Q: The target is a bacterial Transposase IS110-like N-terminal domain-containing protein: MNFGPVAGIDVSKSFSDMCILSPDNQIFAQTKIYHDSTSMKHAEALLKKAADAFGSRPAVVMEATSHYHLSLFQFFSDCGYDVLVVNPLQSSSMKDFSI

The starting binder is a nanobody, numbered sequentially along its chain: QVQLVESGGGLVQAGDSLRLSCAASGRTSSLIAVAWFRQAPGKEREFVAAILLKVGNTYYADSVRGRFTISKDNAKNTVNLRMNSLKSEDTAIYYCAAALTFDLPKMGDTSEYDYWGQGTQVTVSS

Structure prediction before any mutation:
Amino acid sequence: MNFGPVAGIDVSKSFSDMCILSPDNQIFAQTKIYHDSTSMKHAEALLKKAADAFGSRPAVVMEATSHYHLSLFQFFSDCGYDVLVVNPLQSSSMKDFSI
Amino acid sequence: QVQLVESGGGLVQAGDSLRLSCAASGRTSSLIAVAWFRQAPGKEREFVAAILLKVGNTYYADSVRGRFTISKDNAKNTVNLRMNSLKSEDTAIYYCAAALTFDLPKMGDTSEYDYWGQGTQVTVSS
Repeated sequence: MNFGPVAGIDVSKSFSDMCILSPDNQIFAQTKIYHDSTSMKHAEALLKKAADAFGSRPAVVMEATSHYHLSLFQFFSDCGYDVLVVNPLQSSSMKDFSI
Repeated sequence: QVQLVESGGGLVQAGDSLRLSCAASGRTSSLIAVAWFRQAPGKEREFVAAILLKVGNTYYADSVRGRFTISKDNAKNTVNLRMNSLKSEDTAIYYCAAALTFDLPKMGDTSEYDYWGQGTQVTVSS
């Protein structure tokens, strides 16, 4: 398997939905993130569980939604995850602007 | 806070069909998954089926695959279990359970479910 697990985060105003996919695209875990430190730590615990199960850290992919994604971006980036931010109205990557 | 109420249980004959419903009330927007468990007398509570409420993926225990169907009804805010080709081995109290987190390796573990109904009896006579 050349691809690792992926965590997709559907960001909204009051909460976000996180879905972790296995390398073979099966739903491994799902939870809501309420944008507070307790729920973000819970989400990271699921990411660690996926990393243990599949042998590599999930890449984190989220949509830019005004400013609601910024705390999530900062939190997972500070934890050391590769975080890709996609603008739902434009095809762009927020994570790797050097290209 | 979420409350779950099961309905639709009863006494049926082997080969019959039965439909269970799980009505959810309260802060149901927090729920990620709903599952059915069952417990026969003297046995452990065992996983039957689960559904992910947003994406609609379904999962079944091997003992019921092909006979039971879990589904959701968004208009009624219910999750239903259609049980076809019932066998005496299906006799149990059926519990609806709901989770704030779905974890695939542990979806059959009762500890992964945050809310539980009181159960509804299904009895299958031969």

A: Every structure and binding outcome here comes from computation rather than experiment.

Q: Would you expect S30V/I32L to help this binder engage the target?

A: No, it is predicted to hinder engagement severely. In CDR1, the binder's I32 rests against target Q30, T31 and K32, while its S30 only grazes target K32 and Y34. The mutant has no reliable pose. Leucine branches differently from isoleucine and may fit poorly, but either change could be responsible.

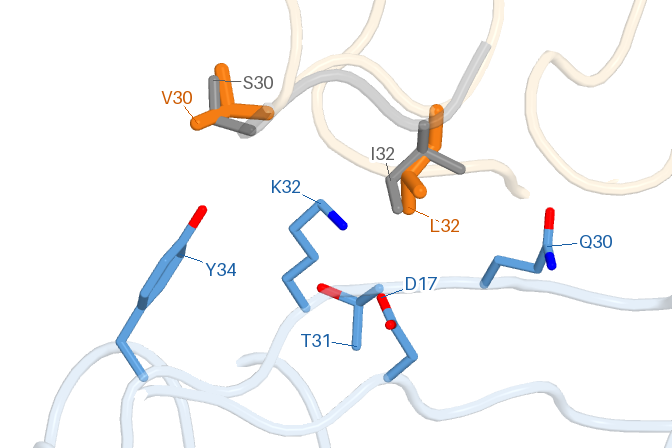
S30V/I32L near target Q30, T31, K32 and Y34, with old side chains gray, new ones orange and target residues blue. The close-ups each come from a single predicted structure, whose polar contacts are dashed; only those that persist from model to model count as bonds in the text.

Q: Does Y59N/L100S reduce the binder's affinity?

A: Yes, predicted affinity falls sharply, and the model cannot place the binder with confidence. Y59 in CDR2 only brushes target I27, as L100 in CDR3 does target T31 and K32. Such light contacts hardly explain the loss; perhaps these larger side chains support the binder's own loops.

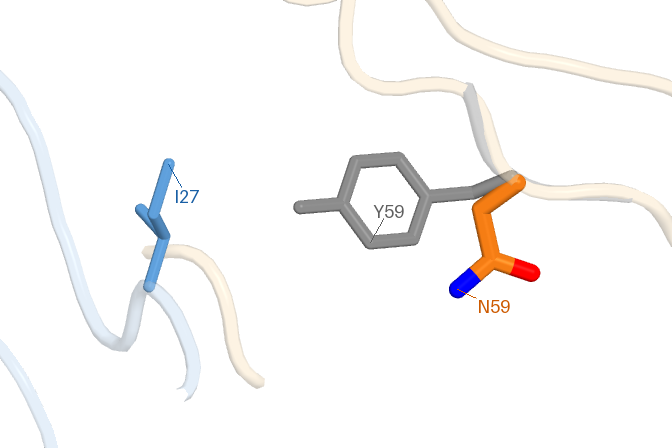
Y59N, overlaid on the earlier pose, beside target I27.

Q: Say we engineered F102V into the binder. Gain, loss, or no real change?

A: A large predicted loss. F102 in CDR3 lies against target I27 and makes a backbone-to-backbone hydrogen bond with target Q30. With valine, no dependable pose emerges. Valine offers the same backbone groups, so the missing ring is the likely cause.

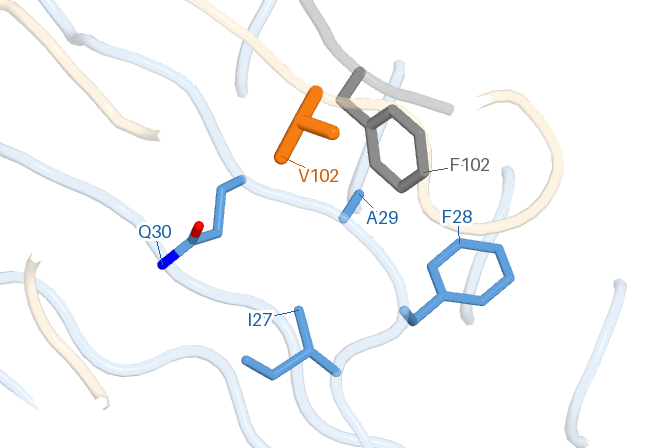
F102V with target I27, F28, A29 and Q30.

Q: Is the I32E mutant expected to keep, gain or lose binding?

A: It is likely to lose a great deal. Glutamate replaces the hydrophobic side chain lying on target Q30, T31 and K32, and the binder's placement becomes uncertain. A nearby lysine might seem a good partner for an acid, but this spot appears to favor isoleucine's shape and nonpolar surface.

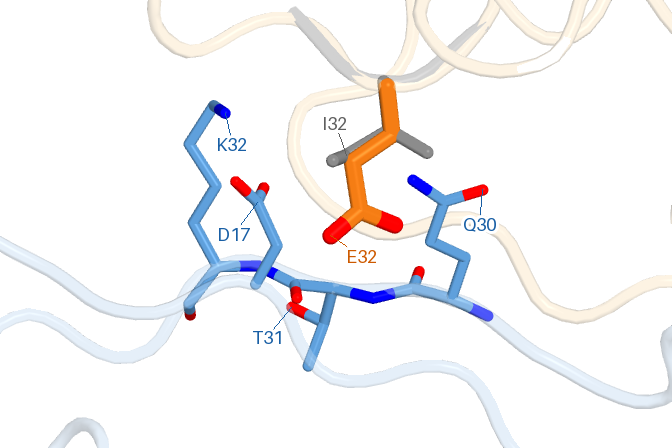
I32E, overlaid on the earlier pose, with target D17, Q30, T31 and K32.

Q: Should I32H/K106Y help engagement?

A: No, the prediction is much worse, with no trustworthy pose. Tyrosine removes the positive charge that CDR3's K106 holds near target K49, which in principle relieves repulsion. Histidine, however, puts a polar ring where I32 meets the target strand. That may outweigh any relief, though the two effects cannot be separated.

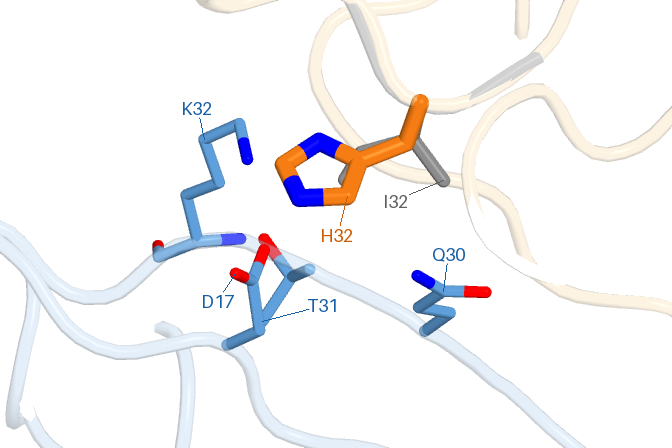
I32H, overlaid on the earlier pose, near target Q30, T31 and K32.

Q: Does S30E/I32N lower affinity?

A: Yes, computed affinity drops steeply and the pose is unresolved. Glutamate adds charge at the fringe, by target K32 and Y34, while asparagine makes binder position 32 polar. Losing isoleucine's packing is a plausible cause, but is not isolated here.

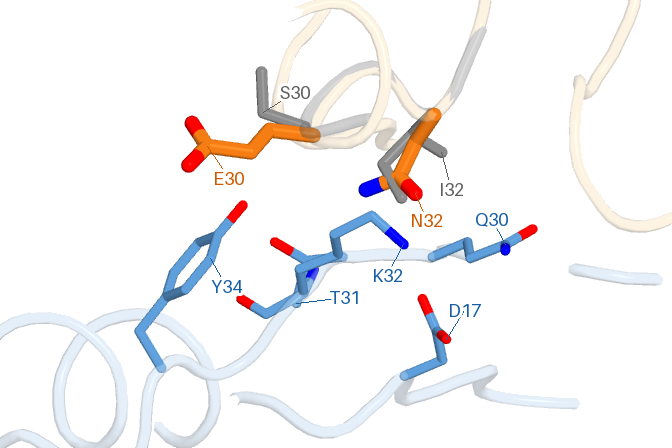
S30E/I32N, overlaid on the earlier pose, near target Q30, K32 and Y34.

Q: Say we introduced L104F/P105L. Gain, loss, or no real change?

A: A predicted gain, making this the running best. Both CDR3 positions touch target F28 before and after, and position 104 keeps its backbone hydrogen bond to that residue. Larger hydrophobic groups might cover the ring better, but the contacts are unchanged and do not explain the improvement.

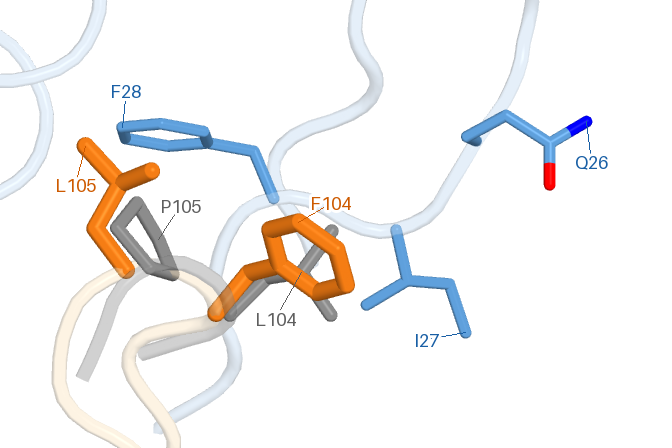
L104F/P105L with target Q26, I27 and F28.

Q: Is I32N/F104I expected to keep, gain or lose binding?

A: It should lose heavily against the new running best, with no convincing pose. The binder gives up both the isoleucine on target Q30, T31 and K32 and the aromatic ring on target F28. Given the other mutants at position 32, asparagine is suspect, though F104I may contribute.

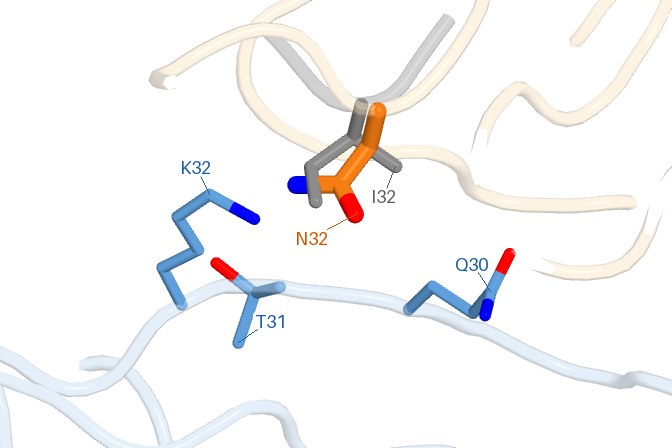
I32N beside target Q30, T31 and K32.

Q: Would you expect S30T/L100W to help?

A: No, modelled engagement is far poorer. The binder's T30 skims target K32 and Y34 just as serine does, and W100 gains a backbone hydrogen bond to target T31. The contacts do not account for the loss, although tryptophan's bulk could strain CDR3. An extra hydrogen bond need not improve a design.

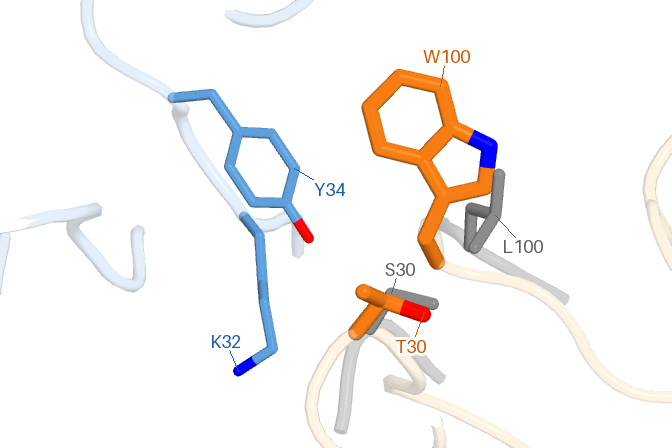
S30T/L100W with target K32 and Y34.

Q: Does D103Y/F104L reduce affinity?

A: No, predicted affinity rises, and this becomes the running best. The binder's D103 forms a salt bridge with target K49, whereas Y103 lies against both K49 and F28. Restored L104 keeps the packing and backbone bond with target F28 and also reaches target Q26. The binder's K106 no longer sits close to target K49.

Exposed salt bridges often contribute little because they compete with water, so a ring covering phenylalanine and lysine's hydrocarbon stem may be a good trade. The two changes arrive together, however.

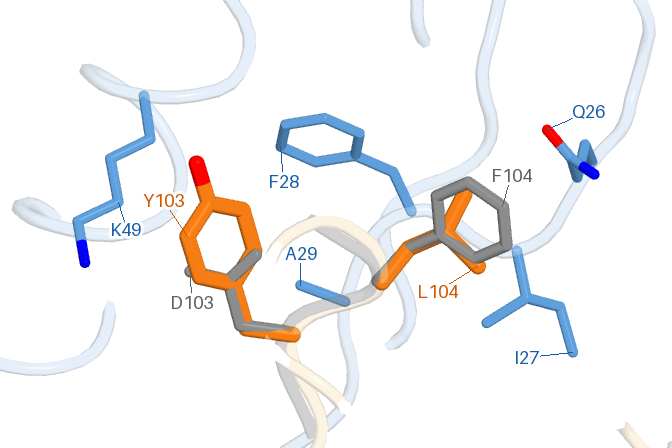
D103Y/F104L with target Q26, F28 and K49.

Q: Say we made L100D. Gain, loss, or no real change?

A: A large computed loss. Aspartate touches target T31 and K32 as lightly as leucine does, but the binder's neighboring T101 loses its hydrogen bond to target H42. Since mutants with serine or tryptophan here also fare badly, leucine may help set the shape of CDR3.

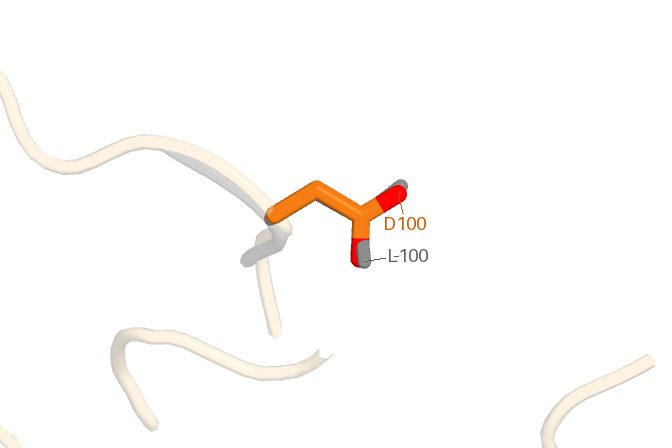
L100D, with no target residue close enough to be drawn.

Q: Is R27V/I32R likely to keep, gain or lose binding?

A: It is predicted to lose binding. Binder position 27 has no steady target contact either way. R32 forms a salt bridge with target D17 and still touches target Q30, but gives up the packing on T31 and K32. The binder's S30 gains a hydrogen bond to target K32, while its K54 loses a salt bridge with target D10. The new polar contacts apparently fail to repay what is lost, and R27V may also matter.

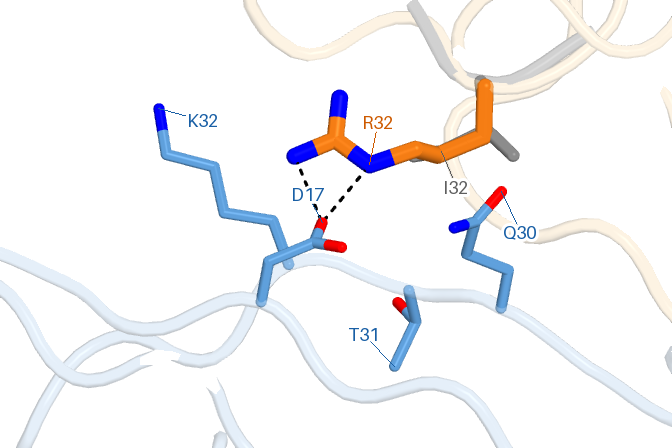
I32R, with the old binder overlaid on the new pose, near target D17, Q30, T31 and K32.

Q: Would F102M help the binder engage?

A: No, it is expected to hinder it badly, leaving no reliable pose. In the running best, F102 contacts target I27 and A29 and bonds to the backbone of target Q30. Methionine is hydrophobic and fairly large, so its poor showing, alongside valine's, suggests a need for a flat, rigid ring.

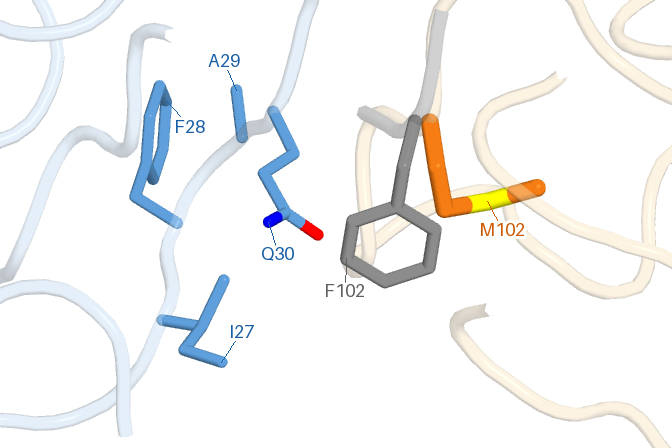
F102M with target I27, F28, A29 and Q30.

Q: Does V55T/G108R weaken affinity?

A: No, modelled affinity increases, and both changes join the running best. In CDR2, threonine keeps valine's contact with target I27 and adds a hydrogen bond to target Q30. It has nearly valine's shape but carries a hydroxyl, which suits a spot between nonpolar and polar neighbors. Position 108 in CDR3 makes no steady target contact as glycine or arginine. T55 is the more visible explanation, but an indirect effect of R108 remains possible.

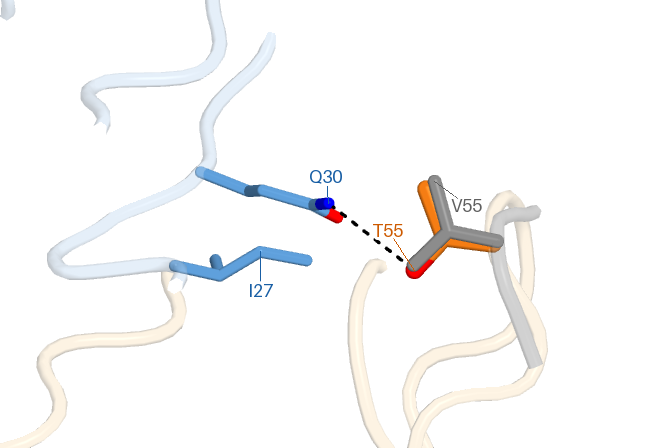
V55T with target I27 and Q30.

Q: Say we engineered in F102V/L104G. Gain, loss, or no real change?

A: A severe predicted loss, with the binder's placement in doubt. Valine removes the ring on target I27 and A29. Glycine removes the side chain on target Q26 and F28 and may loosen the backbone that bonds to F28. F102V is damaging alone in the starting design, so glycine's share is unknown.

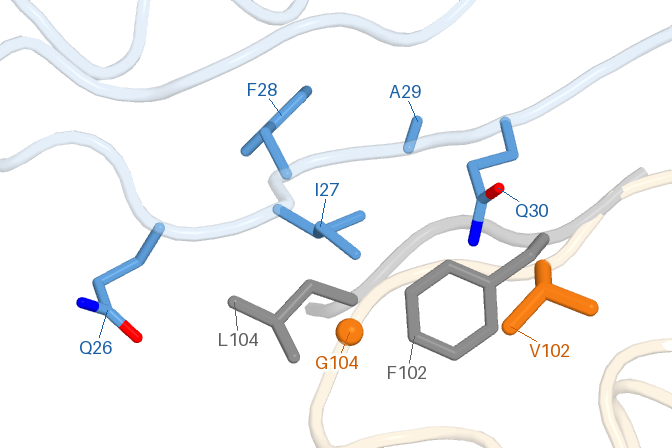
F102V/L104G along target Q26, I27, F28, A29 and Q30.

Q: Is T101Y/F102N expected to keep, gain or lose binding?

A: It is likely to lose substantially, and no credible pose is found. The binder's T101 hydrogen-bonds to target T31 and H42 and nestles against both and L46, where strand meets helix. Tyrosine is probably too large for that niche, while asparagine removes F102's ring. Either could be enough.

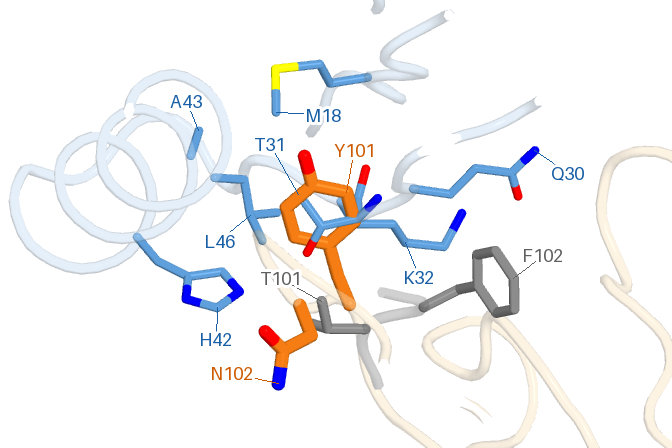
T101Y/F102N, overlaid on the earlier pose, near target Q30, T31, H42 and L46.

Q: Would you expect Y59V to help?

A: No, it should hinder engagement in the model. The binder's Y59 only grazes target I27, and valine has no steady contact. Its F102 picks up target F28, but its T55 loses both the contact with target I27 and the hydrogen bond to target Q30. The tyrosine therefore seems to help position CDR2.

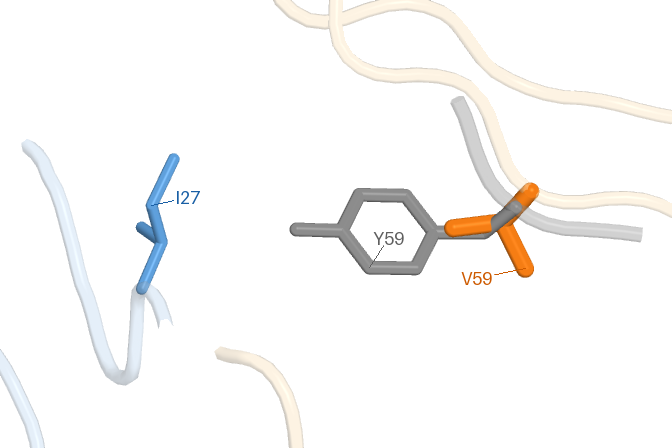
Y59V beside target I27.

Q: Does L105P reduce affinity?

A: No, predicted affinity improves, giving a new running best. Leucine and the restored proline both rest on target F28, so the contacts do not reveal why. Proline may steady the CDR3 backbone. The earlier gain from L104F/P105L comes in a different background and does not show that leucine itself helps.

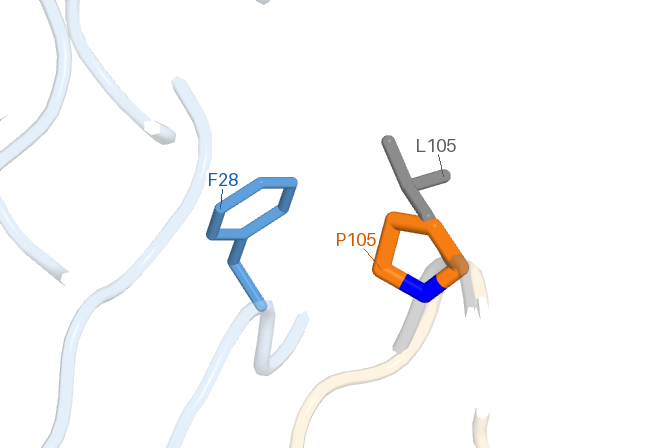
L105P beside target F28.

Q: Which design is best overall?

A: That last mutant, which differs from the start by V55T/D103Y/G108R. Its interface is modelled with confidence, and it is predicted to bind far better than the starting design.

Its sequence is: QVQLVESGGGLVQAGDSLRLSCAASGRTSSLIAVAWFRQAPGKEREFVAAILLKTGNTYYADSVRGRFTISKDNAKNTVNLRMNSLKSEDTAIYYCAAALTFYLPKMRDTSEYDYWGQGTQVTVSS

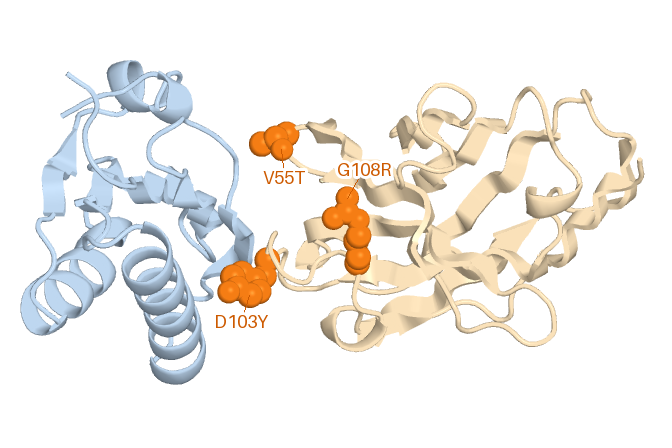
The final complex, with the target pale blue, the binder pale orange and side chains that differ from the start as orange spheres.

Q: What does this target want from a binder?

A: The predictions favor a CDR3 that runs along the target's exposed strand, with binder positions 102 and 104 making backbone hydrogen bonds to target Q30 and F28. They favor phenylalanine at 102 over target I27 and A29, and Y103, L104 and P105 gathered around target F28, with the tyrosine also covering target K49. The binder's small, polar T101 links target T31 and H42 and touches L46.

In CDR1, isoleucine is preferred at 32, against target Q30, T31 and K32. In CDR2, L52, T55 and N57 surround target I27, T55 bonds to target Q30, and the positive K54 pairs with target D10 and D17, although L52, K54 and N57 are never varied.

The predictions argue against removing the binder's F102 ring, putting polar or charged groups at its position 32 and, less certainly, adding bulk at 101. They also favor keeping its Y59 and L100, which hardly touch the target but appear to support the residues that do.